# Fitting a nanobody to a DUF4440 domain

How does a binder get a grip on a surface where aromatic rings and aliphatic side chains lie among charged groups? It has to cover the oily parts closely without stranding a charge away from water. That is the problem posed by our site, on a DUF4440 domain-containing protein from Bacilli.

Here is the target: MKPENRESGQFIEVLHPDFKEFGMSGKVYDRSDFECIELHVAEYEISDFQVEHLAEDCRLCTYTLIDHTRHIKTNRTSIWKMHEGDWKLLFHQGTVKQDPY

And here is the starting nanobody: QVQLQESGGGLVQAGGSLRLSCTTSGFTSSAYVISWFRQAPGEEREFVGAIIVLFGHTDYADSVKGRFTISRDNAKNTFYLQMNSLKTEDTAVYYCAKIPAPLDVRRPSDVEYWGQGTQVTVSS

The two are predicted to dock like this:
Amino acid sequence: MKPENRESGQFIEVLHPDFKEFGMSGKVYDRSDFECIELHVAEYEISDFQVEHLAEDCRLCTYTLIDHTRHIKTNRTSIWKMHEGDWKLLFHQGTVKQDPY
Amino acid sequence: QVQLQESGGGLVQAGGSLRLSCTTSGFTSSAYVISWFRQAPGEEREFVGAIIVLFGHTDYADSVKGRFTISRDNAKNTFYLQMNSLKTEDTAVYYCAKIPAPLDVRRPSDVEYWGQGTQVTVSS
Repeated sequence: MKPENRESGQFIEVLHPDFKEFGMSGKVYDRSDFECIELHVAEYEISDFQVEHLAEDCRLCTYTLIDHTRHIKTNRTSIWKMHEGDWKLLFHQGTVKQDPY
Repeated sequence: QVQLQESGGGLVQAGGSLRLSCTTSGFTSSAYVISWFRQAPGEEREFVGAIIVLFGHTDYADSVKGRFTISRDNAKNTFYLQMNSLKTEDTAVYYCAKIPAPLDVRRPSDVEYWGQGTQVTVSS
């Protein structure tokens, strides 16, 4: 048993059972990929956060994220879905923002 | 049971600073938003600012941007609203609120739980 996963409100607890993520490298992750991974604190800055109400139980979130630790700016898409009374992250994808020039 | 309790309100002169605290308990997920709202007498509750807890991202109403800052105690379930360069129009009861992510952080109708409120009075 891993008490810190249960007691700390670990990242896996926000993931829908059917969670999927397309990583920036093209690798596909699911919920099981986060069972043994501890979250690391990162210095994030988010801008242009928007929520679209796709359905009563489904939300699309879009935003720009700056990772000040890795110096990466990305556009992010997240789909959240109600599951058993709680909002869970169903899908996530980030795309690196590049200078248009 | 989810609970939010504000503290740190009081009387302050214009141009001064005040720090509010929102102590939270009973949260079972890290996928939520803590928002600050304020309400002057006879007015609707007005969005002040929010923090998306999972990422530490903050958003602010234009009227307070650059003057107010939201932060979190790393080891505790306490959120802070640091209010600088206070103006008399900042006088209000300030509420912290829980919104289930990923809802619209700026709308009172999306609030799941409200705190009891703390009075901030800014004198000229």

Every structure and every change in binding we discuss is a computational prediction, not an observation. Mutations are always in the nanobody, whose binding loops are CDR1, CDR2 and CDR3. Numbering runs sequentially along each chain rather than by an antibody scheme.

## The three binding loops

We begin in CDR3 with Leu103Tyr. The starting design cannot be placed reliably on the target, so we cannot say what the leucine touches. The modelled interface after this mutation is plausibly less stable. The variant has no dependable placement either, so contacts offer no explanation, and we keep the starting design.

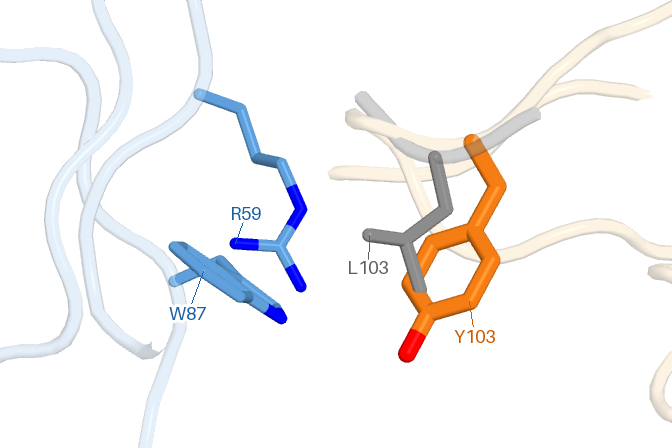
Leu103Tyr with target Arg59 and Trp87, showing the old side chain in gray, the new one in orange and target residues in blue. Only one of the repeated predictions is pictured each time, with dashes for its possible hydrogen bonds; the description keeps to bonds found in a majority of the models.

Now, when it comes to Ser30Ile in CDR1, where the serine's partners are equally unknown, predicted binding stays about where it was. The complex remains ill defined, and the serine stays.

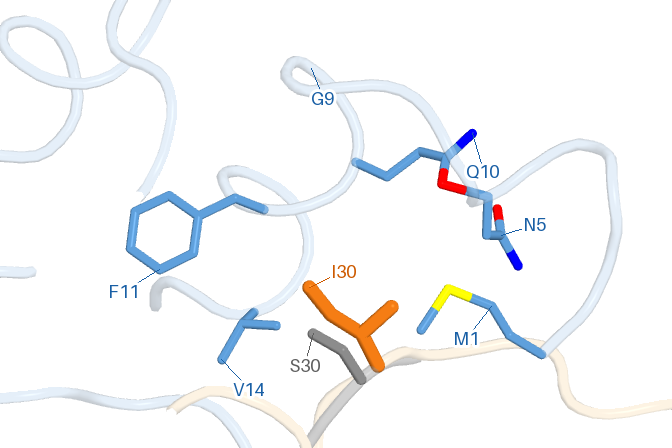
Ser30Ile with target residues including Gln10, Phe11 and Val14.

Ile52Arg replaces a CDR2 isoleucine, again without assignable contacts. This mutation is expected to raise affinity for the target. The nanobody now takes a definite position, with Arg52 against target Phe49, perhaps because arginine's long stem and flat, charged tip both suit an aromatic ring. This becomes the best design so far.

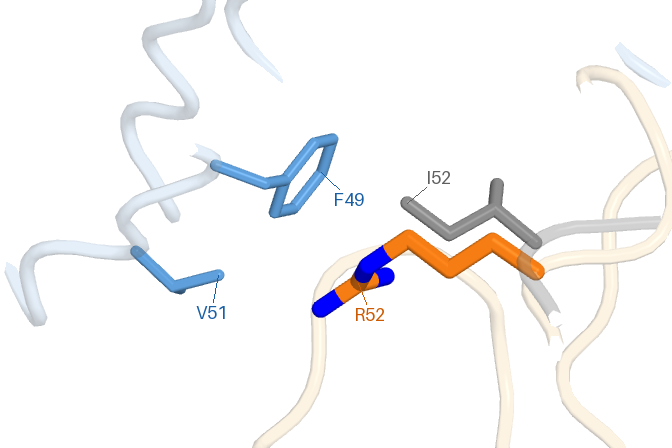
Ile52Arg with target Phe49 and Val51.

## Around target Phe49 and the tryptophans

Arg52Ser puts a small polar residue where arginine meets target Phe49. The computed interface is plausibly far less stable. The placement becomes uncertain, and serine is probably too short to reach the ring.

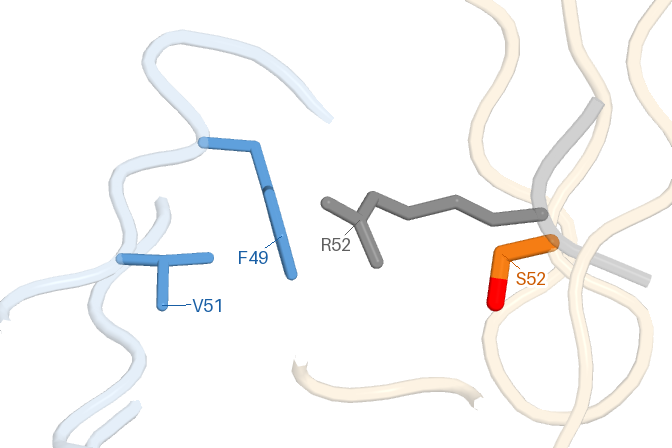
Arg52Ser with target Phe49 and Val51.

In CDR3, Pro102 nestles against target Arg59, Trp80 and Trp87. When it comes to Pro102Asp, predicted binding gets much worse. No reliable complex emerges. Even with an arginine nearby, burying a carboxylate beside two tryptophans is likely to be costly.

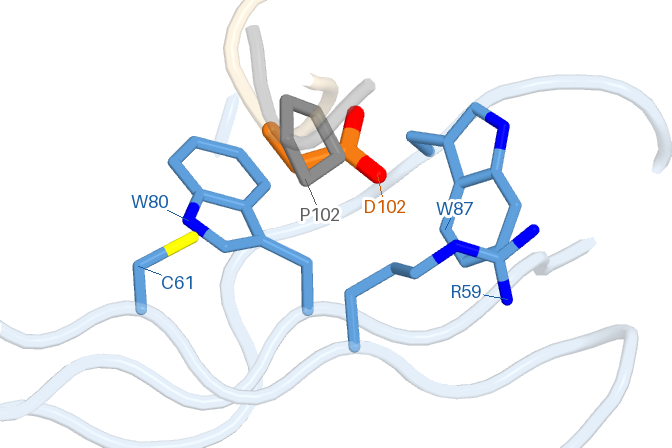
Pro102Asp with target Arg59, Cys61, Trp80 and Trp87.

Arg52Phe offers target Phe49 another ring in place of the arginine it touches. The mutation is expected to lower affinity. The nanobody's position is unclear, and it seems that a flat surface alone cannot stand in for arginine.

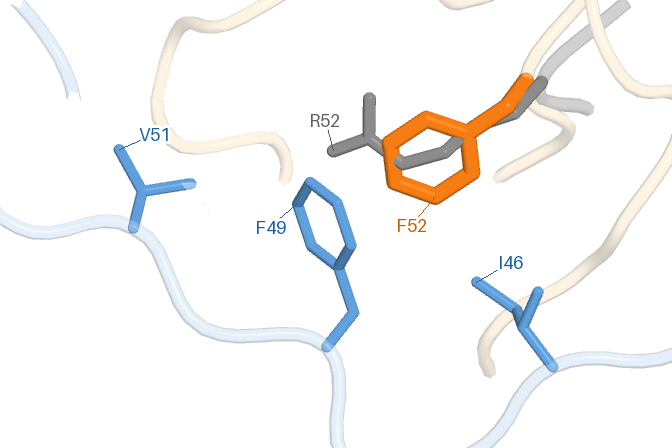
Arg52Phe with target Ile46, Phe49 and Val51.

Pro102Tyr brings an aromatic side chain to the proline's place by target Arg59 and the two tryptophans. The modelled interface is plausibly much less stable. We get no trustworthy structure, but tyrosine may be too bulky, and it lacks proline's restraint on the backbone.

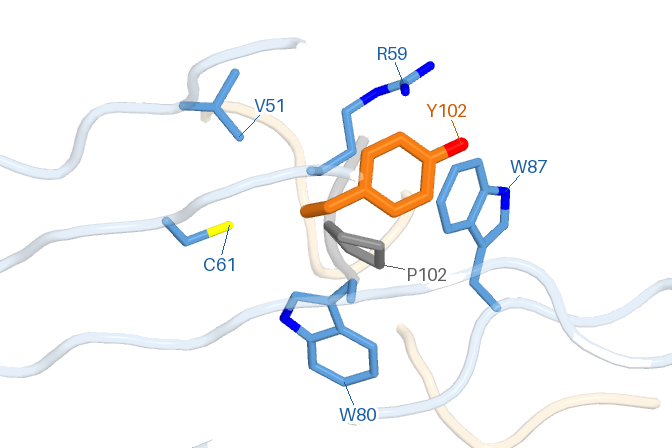
Pro102Tyr with target residues including Arg59, Trp80 and Trp87.

And Arg52Tyr, which gives target Phe49 a phenol instead of arginine? Here predicted binding gets worse. The complex is again unresolved, and a hydroxyl on the ring apparently does not make up for arginine's charge or flexibility.

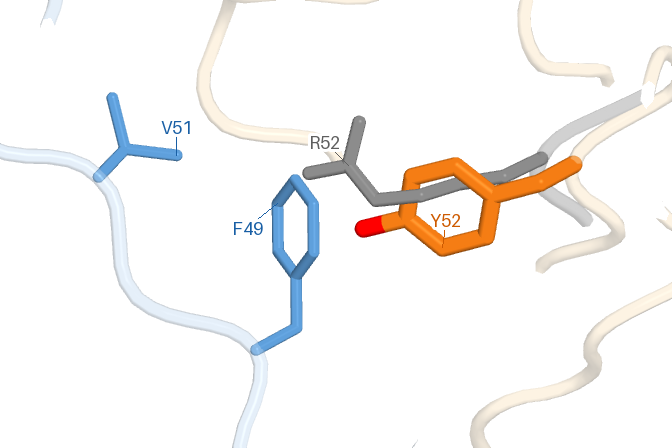
Arg52Tyr with target Phe49 and Val51.

The binder's Leu103 now rests on target Arg59 and Trp87. Leu103Val is expected to lower affinity sharply. No clear placement survives, possibly because the shorter valine cannot reach those partners.

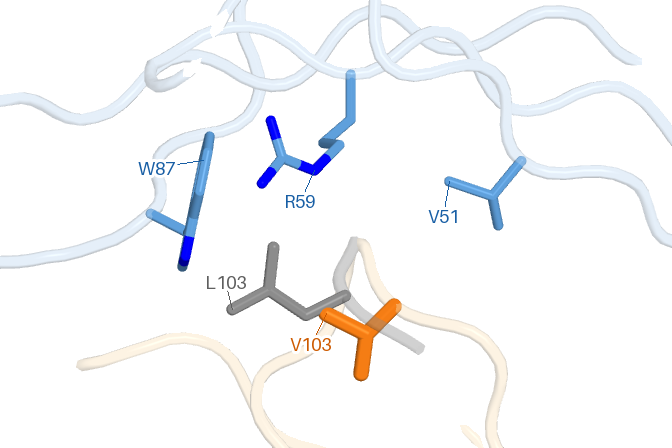
Leu103Val with target Val51, Arg59 and Trp87.

Pro102Ala leaves just a methyl group where proline meets target Arg59, Trp80 and Trp87. The predicted interface is plausibly less stable, and its geometry is uncertain. Alanine costs less than aspartate or tyrosine, which suggests that being small and nonpolar does part of proline's job.

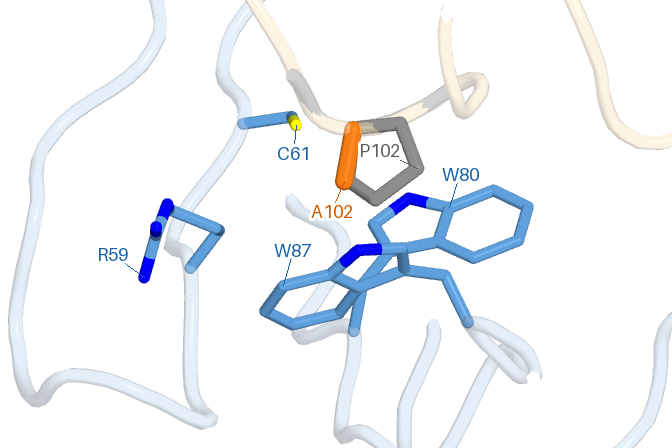
Pro102Ala with target Arg59, Cys61, Trp80 and Trp87.

## The CDR1 edge

Our best design so far still carries only Ile52Arg, and its Ser29 just grazes target Gly9 and Val14. When it comes to Ser29Glu, computed binding stays roughly where it was. The glutamate lands near target Asp86, a like charge, but water may soften the repulsion at this edge. We keep the serine.

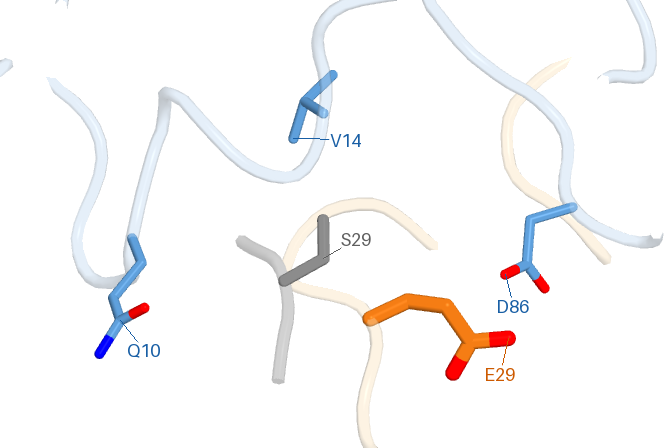
Ser29Glu with target Gln10, Val14 and Asp86.

## CDR2 and CDR3 along the target's strands

In CDR2, Phe55 lies against target Ile46 and Tyr63. Phe55Leu is expected to raise affinity. Leucine keeps target Tyr63 and, in this structure, trades Ile46 for Phe49. A smaller, more flexible hydrophobic group may fit better between those rings. Ile52Arg/Phe55Leu is now the best design so far.

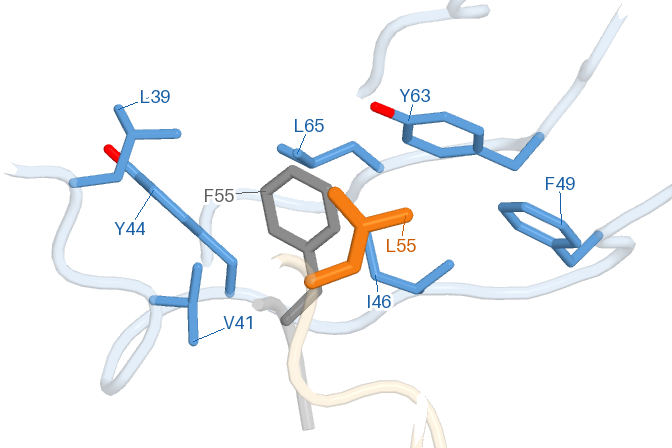
Phe55Leu with target residues including Ile46, Phe49 and Tyr63.

Leu103Phe enlarges the CDR3 side chain that touches target Arg59 and Trp87. The modelled interface is plausibly more stable. Phenylalanine keeps both partners and probably offers them a broader face. Elsewhere, binder Ser29 now meets target Glu13, binder Leu54 meets target Val14, and binder His57 hydrogen-bonds to the backbone of target Ile46. We carry this mutation forward too.

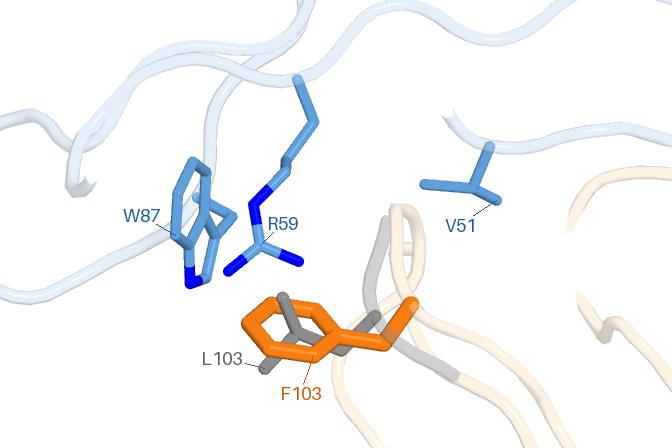
Leu103Phe with target Val51, Arg59 and Trp87.

His57Ala removes the CDR2 ring that both leans on target Ile46 and bonds to its backbone. With this change, predicted binding gets much worse. The nanobody shifts: its Ala57 touches target Tyr44 and Ile46, its Thr58 makes backbone-to-backbone hydrogen bonds with both, and its Arg52 reaches Ile46. But binder Ser29, Leu54 and Leu55 lose target Glu13, Trp80 and Phe49, respectively. Histidine may hold an alignment that is worth more than the new bonds.

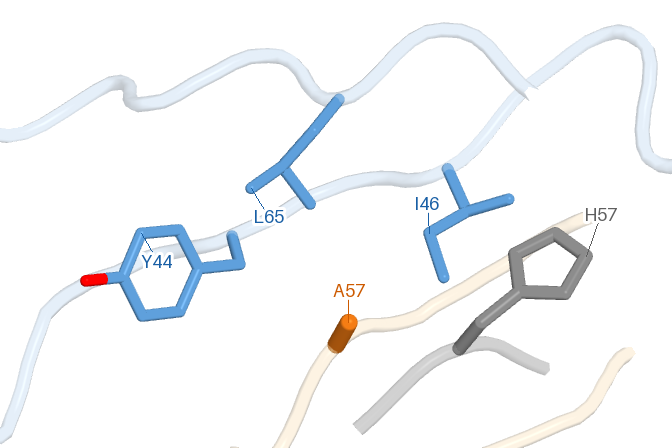
His57Ala with target Tyr44, Ile46 and Leu65.

Val105, in CDR3, makes no lasting contact with the target. Val105Tyr is expected to lower affinity. The tyrosine reaches target Phe49, but the nanobody moves, bringing its Arg52 to target Ile46 and its His57 to target Tyr44 and Leu65. Binder Ser29, Leu54 and Leu55 lose the same partners as with His57Ala. The added bulk seems to displace a better arrangement.

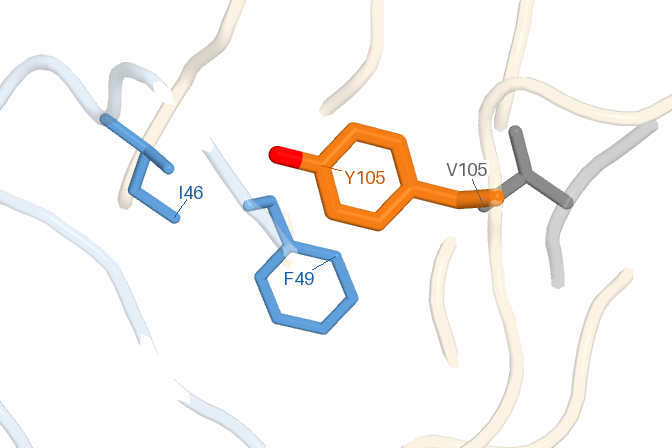
Val105Tyr with target Ile46 and Phe49.

Phe103Tyr adds a hydroxyl to the ring lying on target Arg59 and Trp87. The computed interface is plausibly less stable. Tyrosine keeps target Trp87 and hydrogen-bonds to Arg59, while binder Leu54 loses target Trp80 and binder Leu55 loses target Phe49. The new bond apparently fails to repay the lost packing. Recall that tyrosine here also ranks below leucine in the starting design.

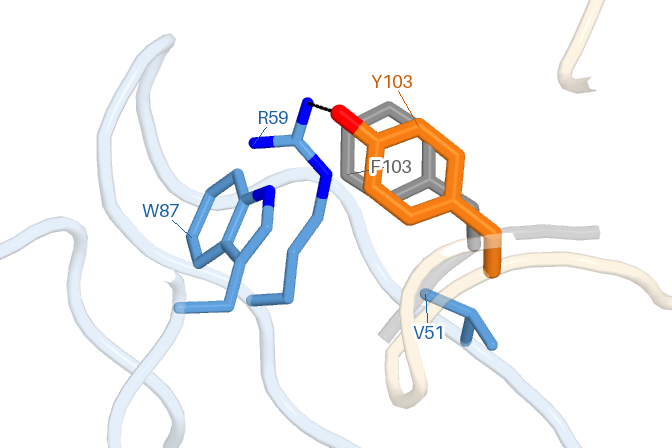
Phe103Tyr with target Val51, Arg59 and Trp87.

## The target's aromatic side chains

Now for Pro102Ser, a small polar replacement for the proline against target Arg59, Trp80 and Trp87. Predicted binding gets far worse, and the nanobody has no settled position. Serine probably loosens the loop while giving the tryptophans little nonpolar surface.

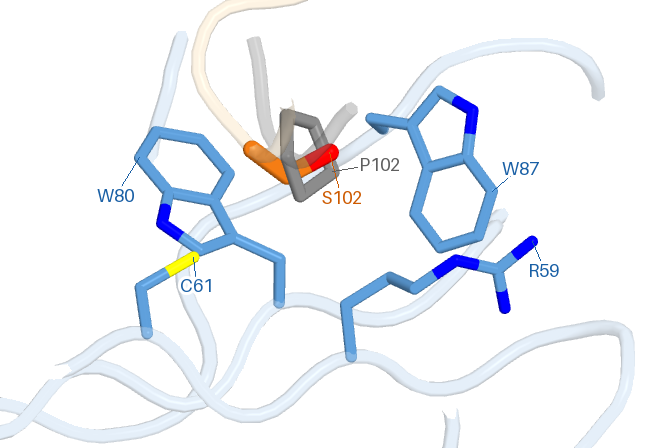
Pro102Ser with target Arg59, Cys61, Trp80 and Trp87.

Nearby in CDR3, Pro100 sits on target Trp87. Pro100Val is expected to lower affinity greatly. The complex cannot be modelled with confidence. Since valine is also nonpolar, the loss likely reflects proline's shape or its hold on the backbone.

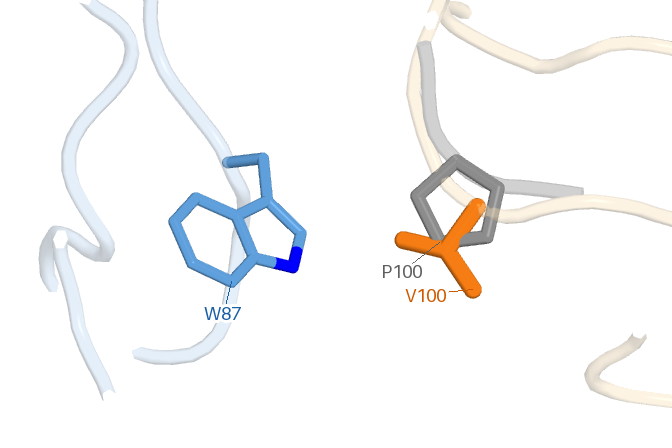
Pro100Val with target Trp87.

Arg52Trp puts the largest aromatic side chain where arginine touches target Phe49. The predicted interface is plausibly far less stable. Tryptophan contacts target Ile46 and Phe49, and the nanobody shifts, its Leu55 finding target Leu39 and its His57 finding target Tyr44 and Leu65. Once again, binder Ser29, Leu54 and Leu55 part from target Glu13, Trp80 and Phe49. The rigid double ring may make room at their expense.

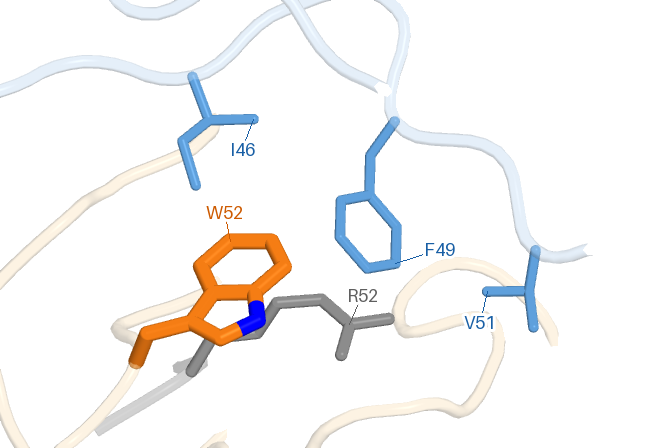
Arg52Trp with target Ile46, Phe49 and Val51.

## The whole interface

The best design overall is Ile52Arg/Phe55Leu/Leu103Phe. It is predicted to bind far better than the start, with a confidently modelled interface.

Its sequence is: QVQLQESGGGLVQAGGSLRLSCTTSGFTSSAYVISWFRQAPGEEREFVGAIRVLLGHTDYADSVKGRFTISRDNAKNTFYLQMNSLKTEDTAVYYCAKIPAPFDVRRPSDVEYWGQGTQVTVSS

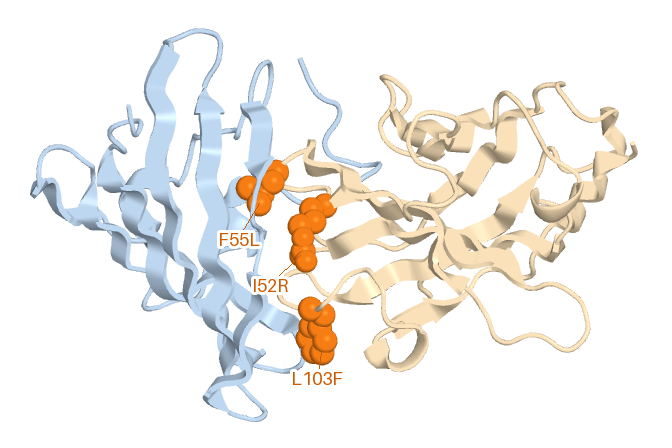
The whole complex, with the target in pale blue, the binder in pale orange and the Ile52Arg/Phe55Leu/Leu103Phe side chains as orange spheres.

So what does this target want? In CDR3, the predictions favor a compact, restrained, nonpolar stretch: Pro100 on target Trp87, Ala101 on target Trp80, and Pro102 against both rings and target Arg59. Beside them, position 103 does best with a plain aromatic ring on target Arg59 and Trp87.

In CDR2, they favor arginine at 52 against target Phe49, leucine at 55 among target Ile46, Phe49 and Tyr63, and histidine at 57 bonding to the target's backbone at Ile46. Binder Leu54 covers target Phe11, Val14 and Trp80, binder Ala31 touches the latter two, and the nanobody's framework Arg72 forms a salt bridge with target Glu7, although no variant tests these three positions or Ala101. CDR1 positions 29 and 30 tolerate the one change tried at each.

The predictions argue against replacing the binder's Pro100 or Pro102, shortening its side chains at 52, 57 or 103, putting an aromatic residue at 52, or putting tyrosine at 103 or 105. They favor side chains that let all three loops sit on the target together, over ones that gain a local contact while pulling others away.